The starting design was a nanobody of 120 residues, modeled against YedF, a bacterial sulfurtransferase-like selenium metabolism protein. Every structure and outcome here was computed, and none was measured.

Target sequence: MVMCGTDSLGSGDRELGGKLMTSFLRTLEEMGEELWQLVFVNSGVKLAIETSEVLDDLKRLERNGTTILVCGTCLTHFELLEKKQVGVTTNMLDIVTAMQLADKVINV

Starting nanobody: QVQLQESGGGLVQAGGSLRLSCAASGSTSSIEYVGWYRQAPGKEREQVAGITSDGTTLYADSVKGRFTISRDNDTVYLQMNSLKPEDTAVYYCAAYARNRKRRRGYIIYWGQGTQVTVSS

Co-folded model of the target and the binder:
């Protein structure tokens, strides 16, 4: 399981962090069948909306069998609930359940 | 494989109680987690409670203190007290079964659902 807590990989430069997140998600495609779940929370939910630069990459992951979870509370906070284009809108209990059941949790 | 059958739904007045049951059959030894989910009309399905094979329980904030999940062998129960109109939904149980190939972690089996209606 991979959890993305922001739309930027790492803290610091926002532009670089955005490019790194894009590169990271595209690299995960090479291991897609080994990835049970990919979870977006906080500003990370912005990666799953209609304007996301990685939308096609996420759709490929989902088509190849990765479950993508998108925090519903977070989407509502950013007024993006109607703009989500990939993944399943979920709640914190689903996310915590996935964290408890996963063999490994990678938080980025 | 695993088959799940929910029961115990119905119509109840606000403040009332219901007890849902989820009976599992088939290859039940592979089940490591059972969750209760609900879906109201026009809304996304959400998990409300769950229980691990070792007895650890999880609850959504919206139901804490009102709902209690428990297990007796291959049957998982959801005791729902102090019911509110917003608890009206179709309730599903889901069993998470370990996949030995481990490509995806778990196989999730779903029941058919049972209707819960809470009138004001």
């Amino acid at each position: 399981m991979v959890m993305c807590g922001t739309d930027s990989l790492g803290s610091g430069d926002r532009e670089l962090g955005g490019k790194l997140m894009t590169s990271f998600l595209r690299t995960l495609e090479e291991m897609g069948e080994e990835l049970w779940q990919l979870v977006f929370v906080n500003s990370g939910v912005k990666l799953a909306i209609e304007t996301s630069e990685v939308l096609d990459d996420l759709k490929r992951l989902e088509r190849n069998g990765t479950t993508i979870l998108v925090c519903g509370t977070c989407l509502t906070h950013f007024e993006l609930l109607e703009k989500k284009q990939v993944g399943v809108t979920t709640n914190m209990l689903d996310i915590v359940t996935a964290m408890q059941l996963a063999d490994k949790v990678i938080n980025v | 494989q695993v088959q799940l059958q929910e029961s115990g739904g119905g119509l109840v007045q606000a403040g009332g109680s219901l007890r849902l049951s989820c009976a599992a059959s088939g290859s039940t030894s592979s089940i490591e987690y059972v969750g209760w989910y609900r879906q109201a009309p026009g809304k996304e399905r959400e998990q409300v409670a769950g229980i691990t094979s070792d007895g650890t329980t999880l609850y959504a904030d919206s139901v804490k203190g009102r709902f209690t999940i428990s297990r007796d062998n291959d049957t998982v129960y959801l005791q729902m007290n102090s019911l509110k109109p917003e608890d009206t939904a179709v309730y599903y149980c889901a069993a998470y079964a370990r996949n030995r190939k481990r490509r995806r972690g778990y196989i999730i089996y779903w029941g058919q659902g049972t209707q819960v209606t809470v009138s004001s």

Residues are numbered sequentially along each chain, without an antibody numbering scheme.

The nanobody lay across a helical stretch of the target and the neighboring loops. Its Y33, in CDR1, packed against target T97 and L101 and hydrogen-bonded to T97, while L58, in CDR2, rested on target L93 and Q100. The framework took part too: Y37 hydrogen-bonded to target D94, E44 leaned on target T89, and Q47 engaged target N91, L93, D94 and T97.

From CDR3, Y96 and Y106 both lay against target W36 and L101. Binder R98 and R103 formed salt bridges with target D103 and E33, respectively, and R104 reached target G65.

## Variant 1: positions 58 and 59

The edits were L to I at position 58 and Y to N at position 59, both in CDR2. L58 had rested on target L93 and Q100, and Y59 had only grazed L93. The pair was predicted to impair binding, so the starting design stayed.

I58 kept target L93 but lost Q100, and N59 made no lasting contact. In CDR3, contacts with target E33 and E34 rearranged. Isoleucine branches closer to the backbone than leucine and may have fitted less well, though losing the tyrosine could also have mattered.

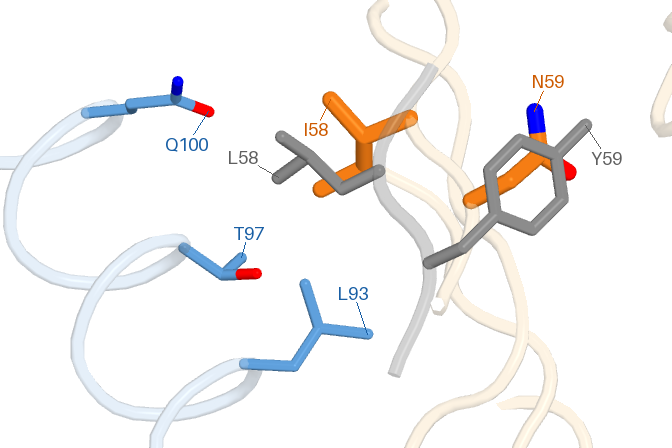
L to I at position 58 and Y to N at position 59 near target L93, T97 and Q100, with old side chains gray, new ones orange and target residues blue. Throughout, dashed lines are the polar contacts of just the one model drawn; the discussion ignores those that don't recur across predictions.

## Variant 2: positions 32 and 104

This variant combined E to R at position 32 with R to H at position 104. E32 had made no stable contact, while R104 had touched target G65 and hydrogen-bonded to its backbone. Think of these edits as a predicted upgrade to binding; the variant became the best design so far.

H104 packed against target D103 and hydrogen-bonded to it, R32 brushed target L101, and binder R103 stopped packing on target E33. Histidine can donate a hydrogen bond to a carboxylate at short range, which plausibly helped, but neither edit was tried alone.

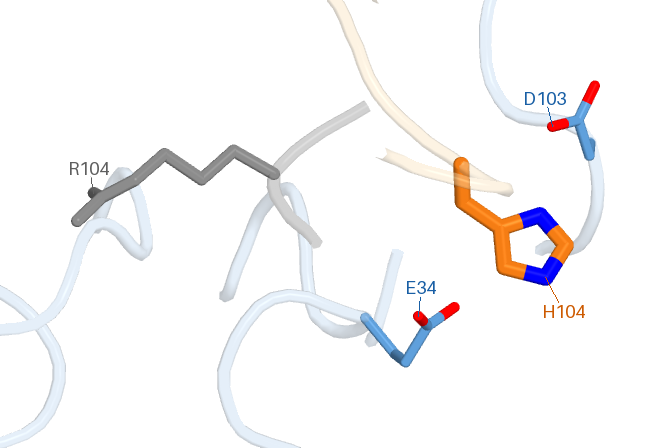
R to H at position 104 near target E34 and D103, with the old binder laid onto the new pose.

## Variant 3: positions 102 and 105

In CDR3, the edits were R to H at position 102 and G to V at position 105. R102 had scarcely reached target E33, and G105 had skimmed target W36 and D103. Together they appeared to improve modeled binding, and both were carried forward.

H102 packed against and hydrogen-bonded to target E33 and E34, while V105 settled against target E34 and W36. Valine offers a nonpolar surface that glycine lacks and may also have stiffened the loop. The gain probably came from turning marginal contacts into close ones.

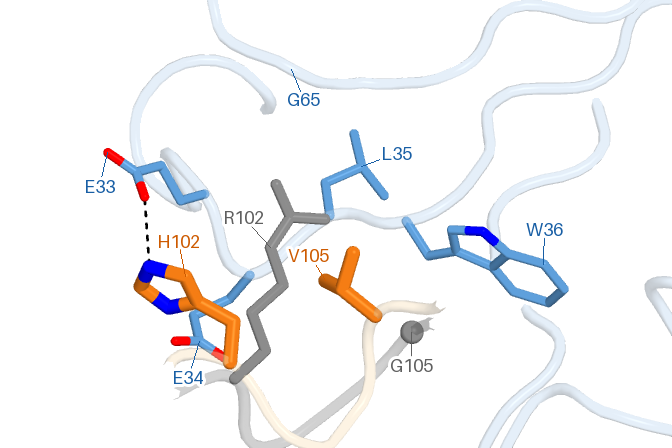
G to V at position 105 and R to H at position 102 near target E33, E34 and W36.

## Variant 4: positions 98 and 104

The edits were R to H at position 98 and H to Y at position 104. Both old residues had held target D103, R98 by a salt bridge and H104 by packing and a hydrogen bond. In the model, this combination greatly impaired binding, and it was dropped.

H98 made no lasting contact, and Y104 packed on target D103 without a hydrogen bond. Binder Y96 gained some packing on target T97, but that seemed poor compensation for leaving the aspartate without these polar partners.

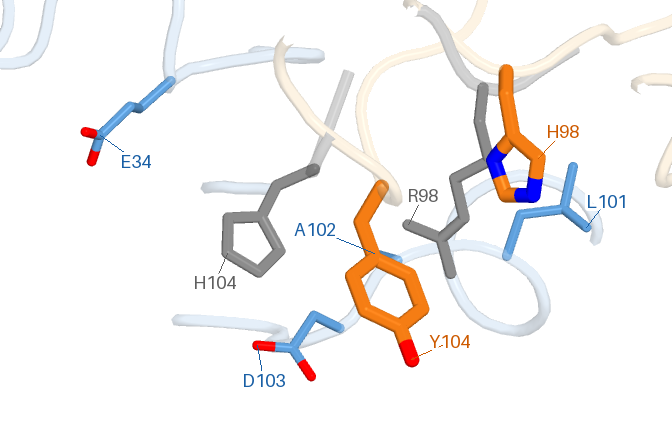
H to Y at position 104 and R to H at position 98 near target E34, L101 and D103.

## Variant 5: position 108

The only edit was I to L at position 108, a CDR3 residue with no stable target contact. It counted as a predicted upgrade to binding and joined the best design so far.

L108 also stayed clear of the target, and binder L58 lost its packing on target Q100. The contacts did not explain the gain.

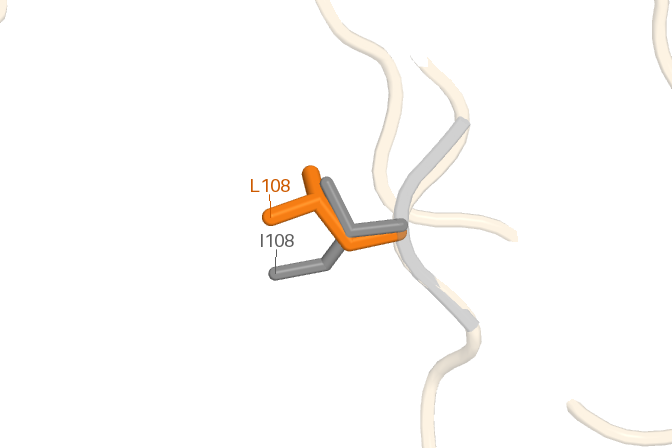
I to L at position 108, with no target residue close enough to be drawn.

## Variant 6: positions 96 and 103

This variant paired Y to R at position 96 with R to S at position 103. Y96 had lain against target W36 and L101, whereas binder R103 by now only grazed target D103. The edits appeared to impair predicted binding severely and were not kept.

The complex could not be modeled reliably, so there were no new contacts to read. Replacing an aromatic ring with a charged group on a hydrophobic patch was the likelier cause, since R103 had contributed little contact.

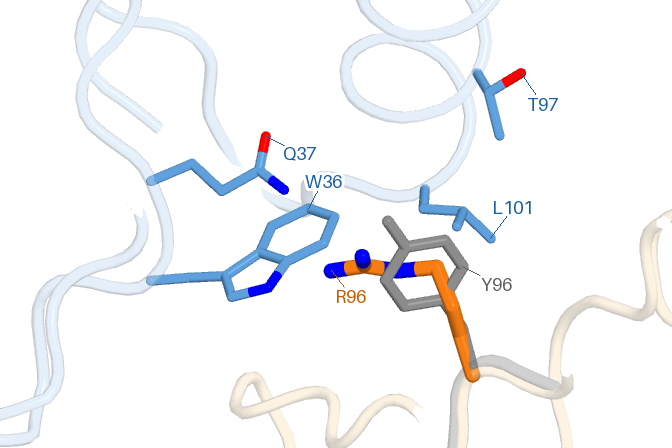
Y to R at position 96 near target W36, T97 and L101, with the variant laid onto the earlier design's pose.

## Variant 7: positions 30, 52 and 57

The edits were S to R at position 30, T to V at position 52 and T to R at position 57. None of the old residues had touched the target consistently. The modeled effect was to enhance binding, and all three were carried forward.

V52 lightly touched target Q100 and L101, and neither arginine found a steady partner. A more nonpolar side chain beside L101, or more positive charge near an acidic target, might have helped, but the contacts gave little explanation.

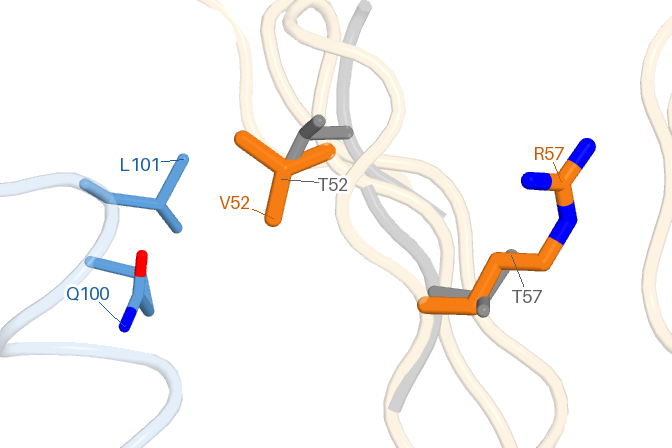
T to V at position 52 and T to R at position 57 near target Q100 and L101.

## Variant 8: positions 33, 96 and 102

This variant carried Y to R at position 33, Y to T at position 96 and H to N at position 102. The tyrosines had covered target T97, L101 and W36 between them, and H102 had bonded to target E33 and E34. Think of the set as a large predicted downgrade; it was discarded.

No dependable pose emerged. Removing both rings probably stripped much of the cover from target L101, although the blame could not be divided among the edits.

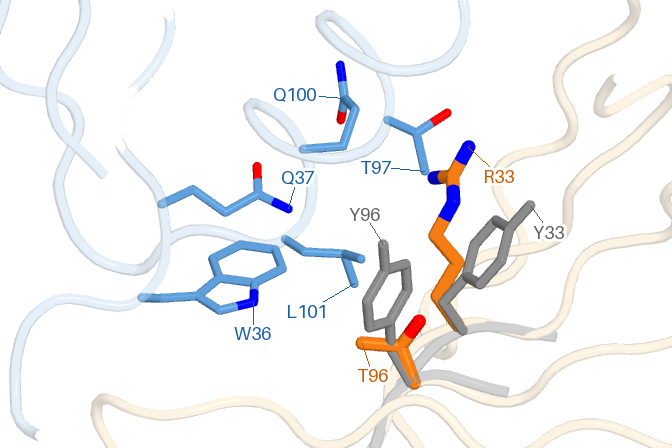
Y to R at position 33 and Y to T at position 96 near target W36, T97 and L101, with the variant laid onto the earlier design's pose.

## Variant 9: position 102

The single edit was H to Y at position 102, where histidine had packed against and hydrogen-bonded to target E33 and E34. It appeared to have essentially no effect on predicted binding, so H102 stayed.

Y102 preserved the packing on both glutamates and a hydrogen bond to E33, but not to E34. This suggested that either polar ring would serve and that the bond to E34 was dispensable.

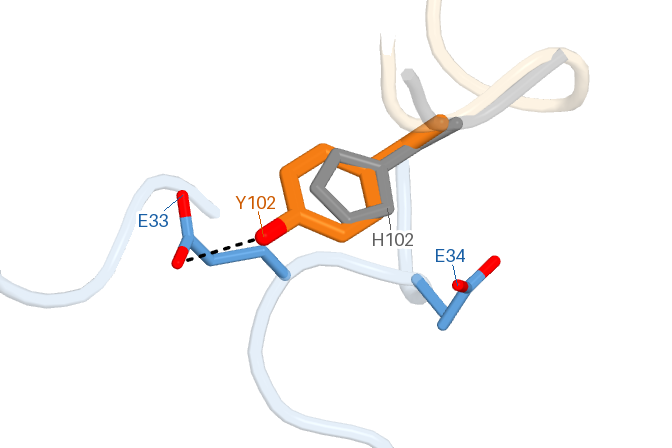
H to Y at position 102 near target E33 and E34.

## Variant 10: position 96

The edit was Y to E at position 96, whose ring had rested on target W36 and L101. Modeled on its own, it sharply impaired binding and was set aside.

The nanobody could no longer be placed with confidence. Glutamate would have removed aromatic packing and put a negative charge against a greasy surface. This result isolated position 96 and agreed with the earlier variants that had arginine or threonine there.

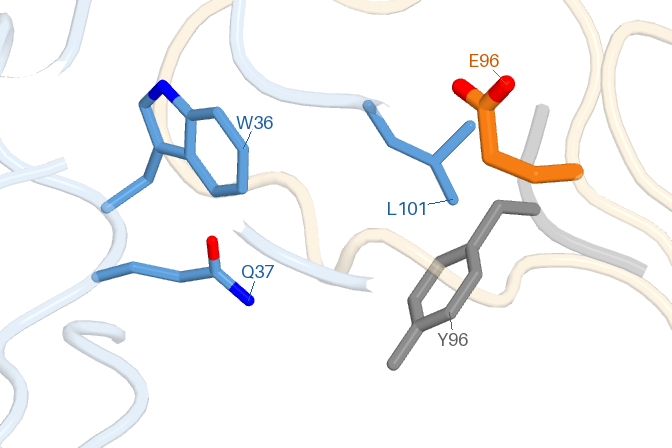
Y to E at position 96 near target W36, Q37 and L101.

## Variant 11: positions 102, 103 and 106

The edits were H to F at position 102, R to G at position 103 and Y to K at position 106. H102 had bonded to target E33 and E34, and R103 had brushed target D103. Y106 had packed on target W36 and L101 and hydrogen-bonded to the L101 backbone. The set amounted to a predicted downgrade and was not kept.

F102 packed without hydrogen bonds, and G103 still grazed target D103. K106 lost packing on target L101 but kept the bond to its backbone, stayed on W36, and added a backbone hydrogen bond to W36 and a salt bridge with D103. Binder H104 traded its hydrogen bond to target D103 for contacts with E34. The new interactions apparently did not repay those lost.

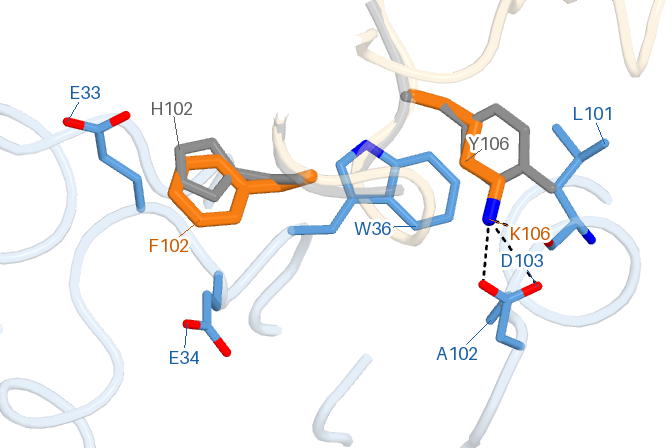
Y to K at position 106 and H to F at position 102 near target E33, E34, W36, L101 and D103.

## Variant 12: positions 98 and 106

This variant combined R to D at position 98 with Y to F at position 106. R98 had paired with target D103, and Y106 had lain on target W36 and L101, bonding to the latter's backbone. The edits appeared to weaken computed binding, leaving the best design so far unchanged.

D98 had no stable contact and may have been repelled by target D103. F106 kept the packing but, lacking a hydroxyl, lost the hydrogen bond. Either loss could have contributed.

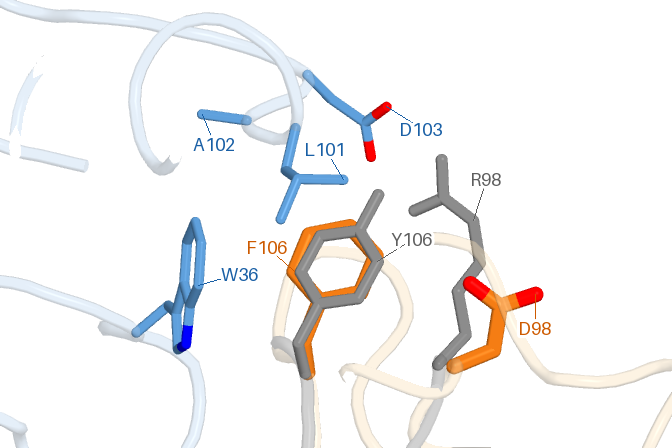
Y to F at position 106 and R to D at position 98 near target W36, L101 and D103.

## Variant 13: positions 33 and 98

The edits were Y to R at position 33, which had covered target T97 and L101, and R to Q at position 98, which had formed a salt bridge with target D103. The model indicated greatly impaired binding, and neither edit was retained.

The pose was too uncertain to interpret. Arginine probably suited the helix surface poorly, and neutral glutamine could not supply a salt bridge.

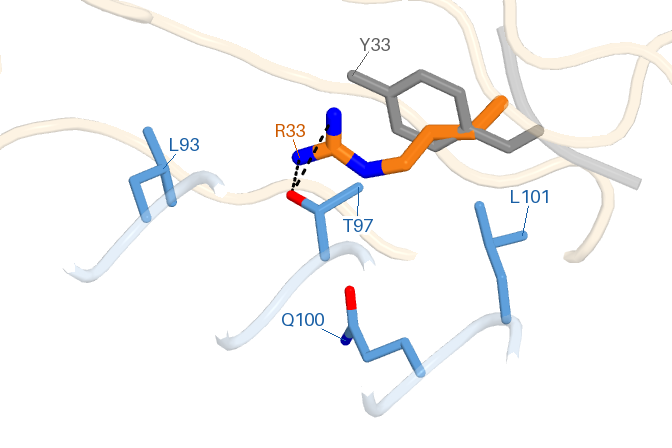
Y to R at position 33 near target L93, T97, Q100 and L101.

## Variant 14: positions 102, 105 and 106

The edits were H to K at position 102, V to W at position 105 and Y to V at position 106. H102 had engaged target E33 and E34, V105 target E34 and W36, and Y106 target W36 and L101. Think of this combination as a steep predicted downgrade; it went no further.

No reliable arrangement was found. Tryptophan may have crowded the space that valine had filled, while valine at 106 had neither the reach nor the hydroxyl of tyrosine.

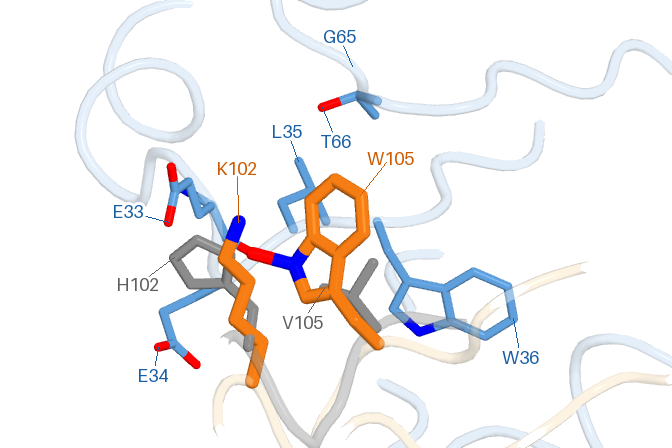
V to W at position 105 and H to K at position 102 near target E33, E34 and W36.

## Variant 15: positions 33 and 106

This variant paired Y to L at position 33 with Y to R at position 106. Both tyrosines had packed on target L101, with Y33 also on T97 and Y106 also on W36. The pair appeared to impair modeled binding severely and was dropped.

The model gave no trustworthy pose. Leucine kept position 33 hydrophobic, but that was evidently insufficient when both broad rings were removed together.

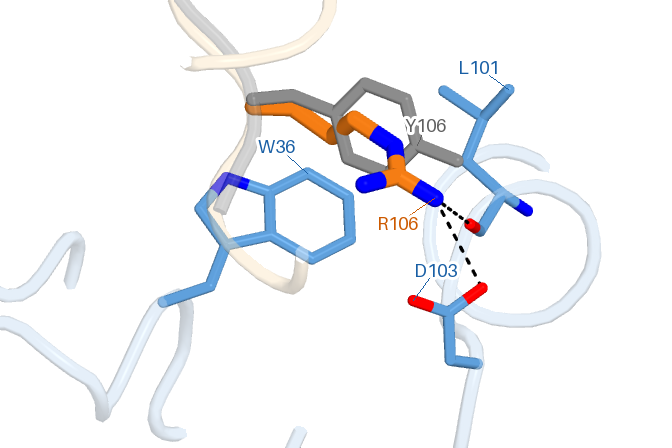
Y to R at position 106 near target W36, L101 and D103.

## Variant 16: positions 33, 98 and 106

The edits were Y to F at position 33, R to G at position 98 and Y to F at position 106. The tyrosines had covered target T97, L101 and W36, and R98 had paired with target D103. The modeled result was much weaker binding, so the variant was set aside.

Both phenylalanines kept their packing. F106 lost the hydrogen bond to target L101 but gained one through its backbone to W36, and G98 made no lasting contact. Rings alone seemed insufficient without the salt bridge and hydroxyls, though glycine may also have loosened CDR3.

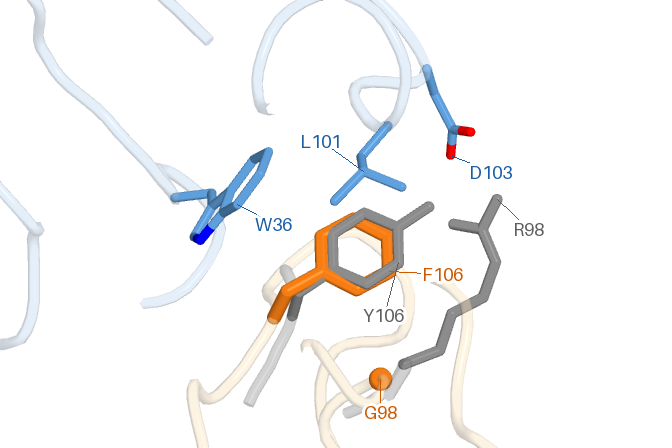
Y to F at position 106 and R to G at position 98 near target W36, L101 and D103.

## Variant 17: positions 104 and 105

The edits were H to Y at position 104, which had hydrogen-bonded to target D103, and V to S at position 105, which had rested on target E34 and W36. They counted as a predicted downgrade and were not carried forward.

Y104 again packed on target D103 without bonding to it. S105 kept W36 and hydrogen-bonded to the backbone of target E33, but lost the packing on E34. That new bond probably could not offset the losses.

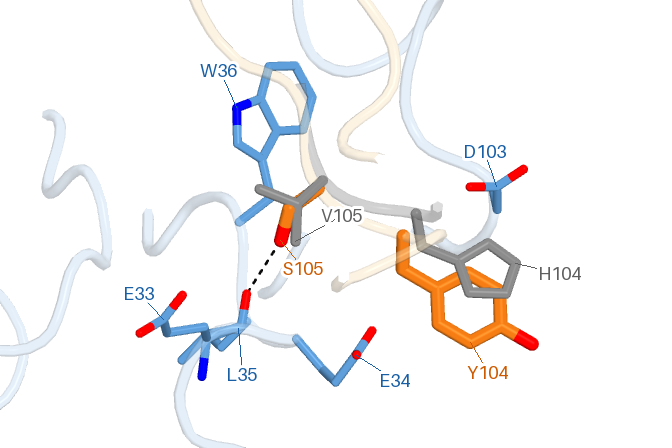
V to S at position 105 and H to Y at position 104 near target E33, E34, W36 and D103.

## Variant 18: positions 32, 33 and 106

The edits were R to K at position 32, Y to K at position 33 and Y to V at position 106. R32 had just reached target L101, against which both tyrosines had packed. Together the edits appeared to impair predicted binding greatly, and none was kept.

The nanobody's position could not be resolved. The loss of both rings was a likelier cause than the conservative edit at 32.

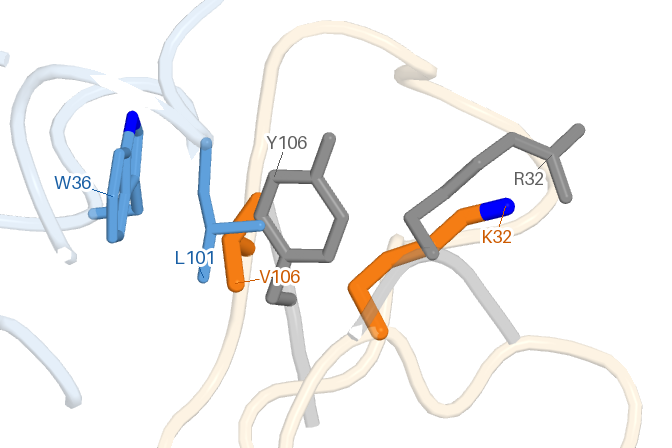
Y to V at position 106 and R to K at position 32 near target W36 and L101.

## What the predictions favored

The best design overall was variant 7, predicted to bind far better than the start, with a confidently modeled interface. It had accumulated R30, R32, V52, R57, H102, H104, V105 and L108.

Final nanobody: QVQLQESGGGLVQAGGSLRLSCAASGSTSRIRYVGWYRQAPGKEREQVAGIVSDGTRLYADSVKGRFTISRDNDTVYLQMNSLKPEDTAVYYCAAYARNRKHRHVYILYWGQGTQVTVSS

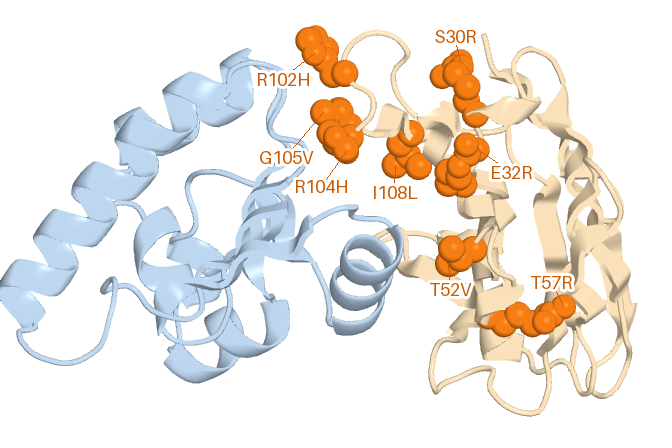
The whole final complex, with the target pale blue, the binder pale orange and side chains that differ from the start as orange spheres.

The predictions favored aromatic cover over target W36, T97 and L101, supplied by binder Y33, Y96 and Y106. The evidence was cleanest for Y96, since the other two were only edited in combinations. Binder Q47 and L58, never improved upon, held the adjoining helix surface.

The target's acidic loops seemed to want polar partners. Target D103 was best served by binder R98 and H104, and target E33 and E34 by a hydrogen-bonding ring at 102, either histidine or tyrosine. A compact nonpolar valine at 105 suited the surface of target E34 and W36. The edits at 30, 32, 52, 57 and 108 accompanied predicted gains but made little or no contact, so they offered no firm rule.

The predictions argued against charged or small residues in place of the three tyrosines, against giving up the salt bridge from position 98, and against trading away close packing for a new polar contact.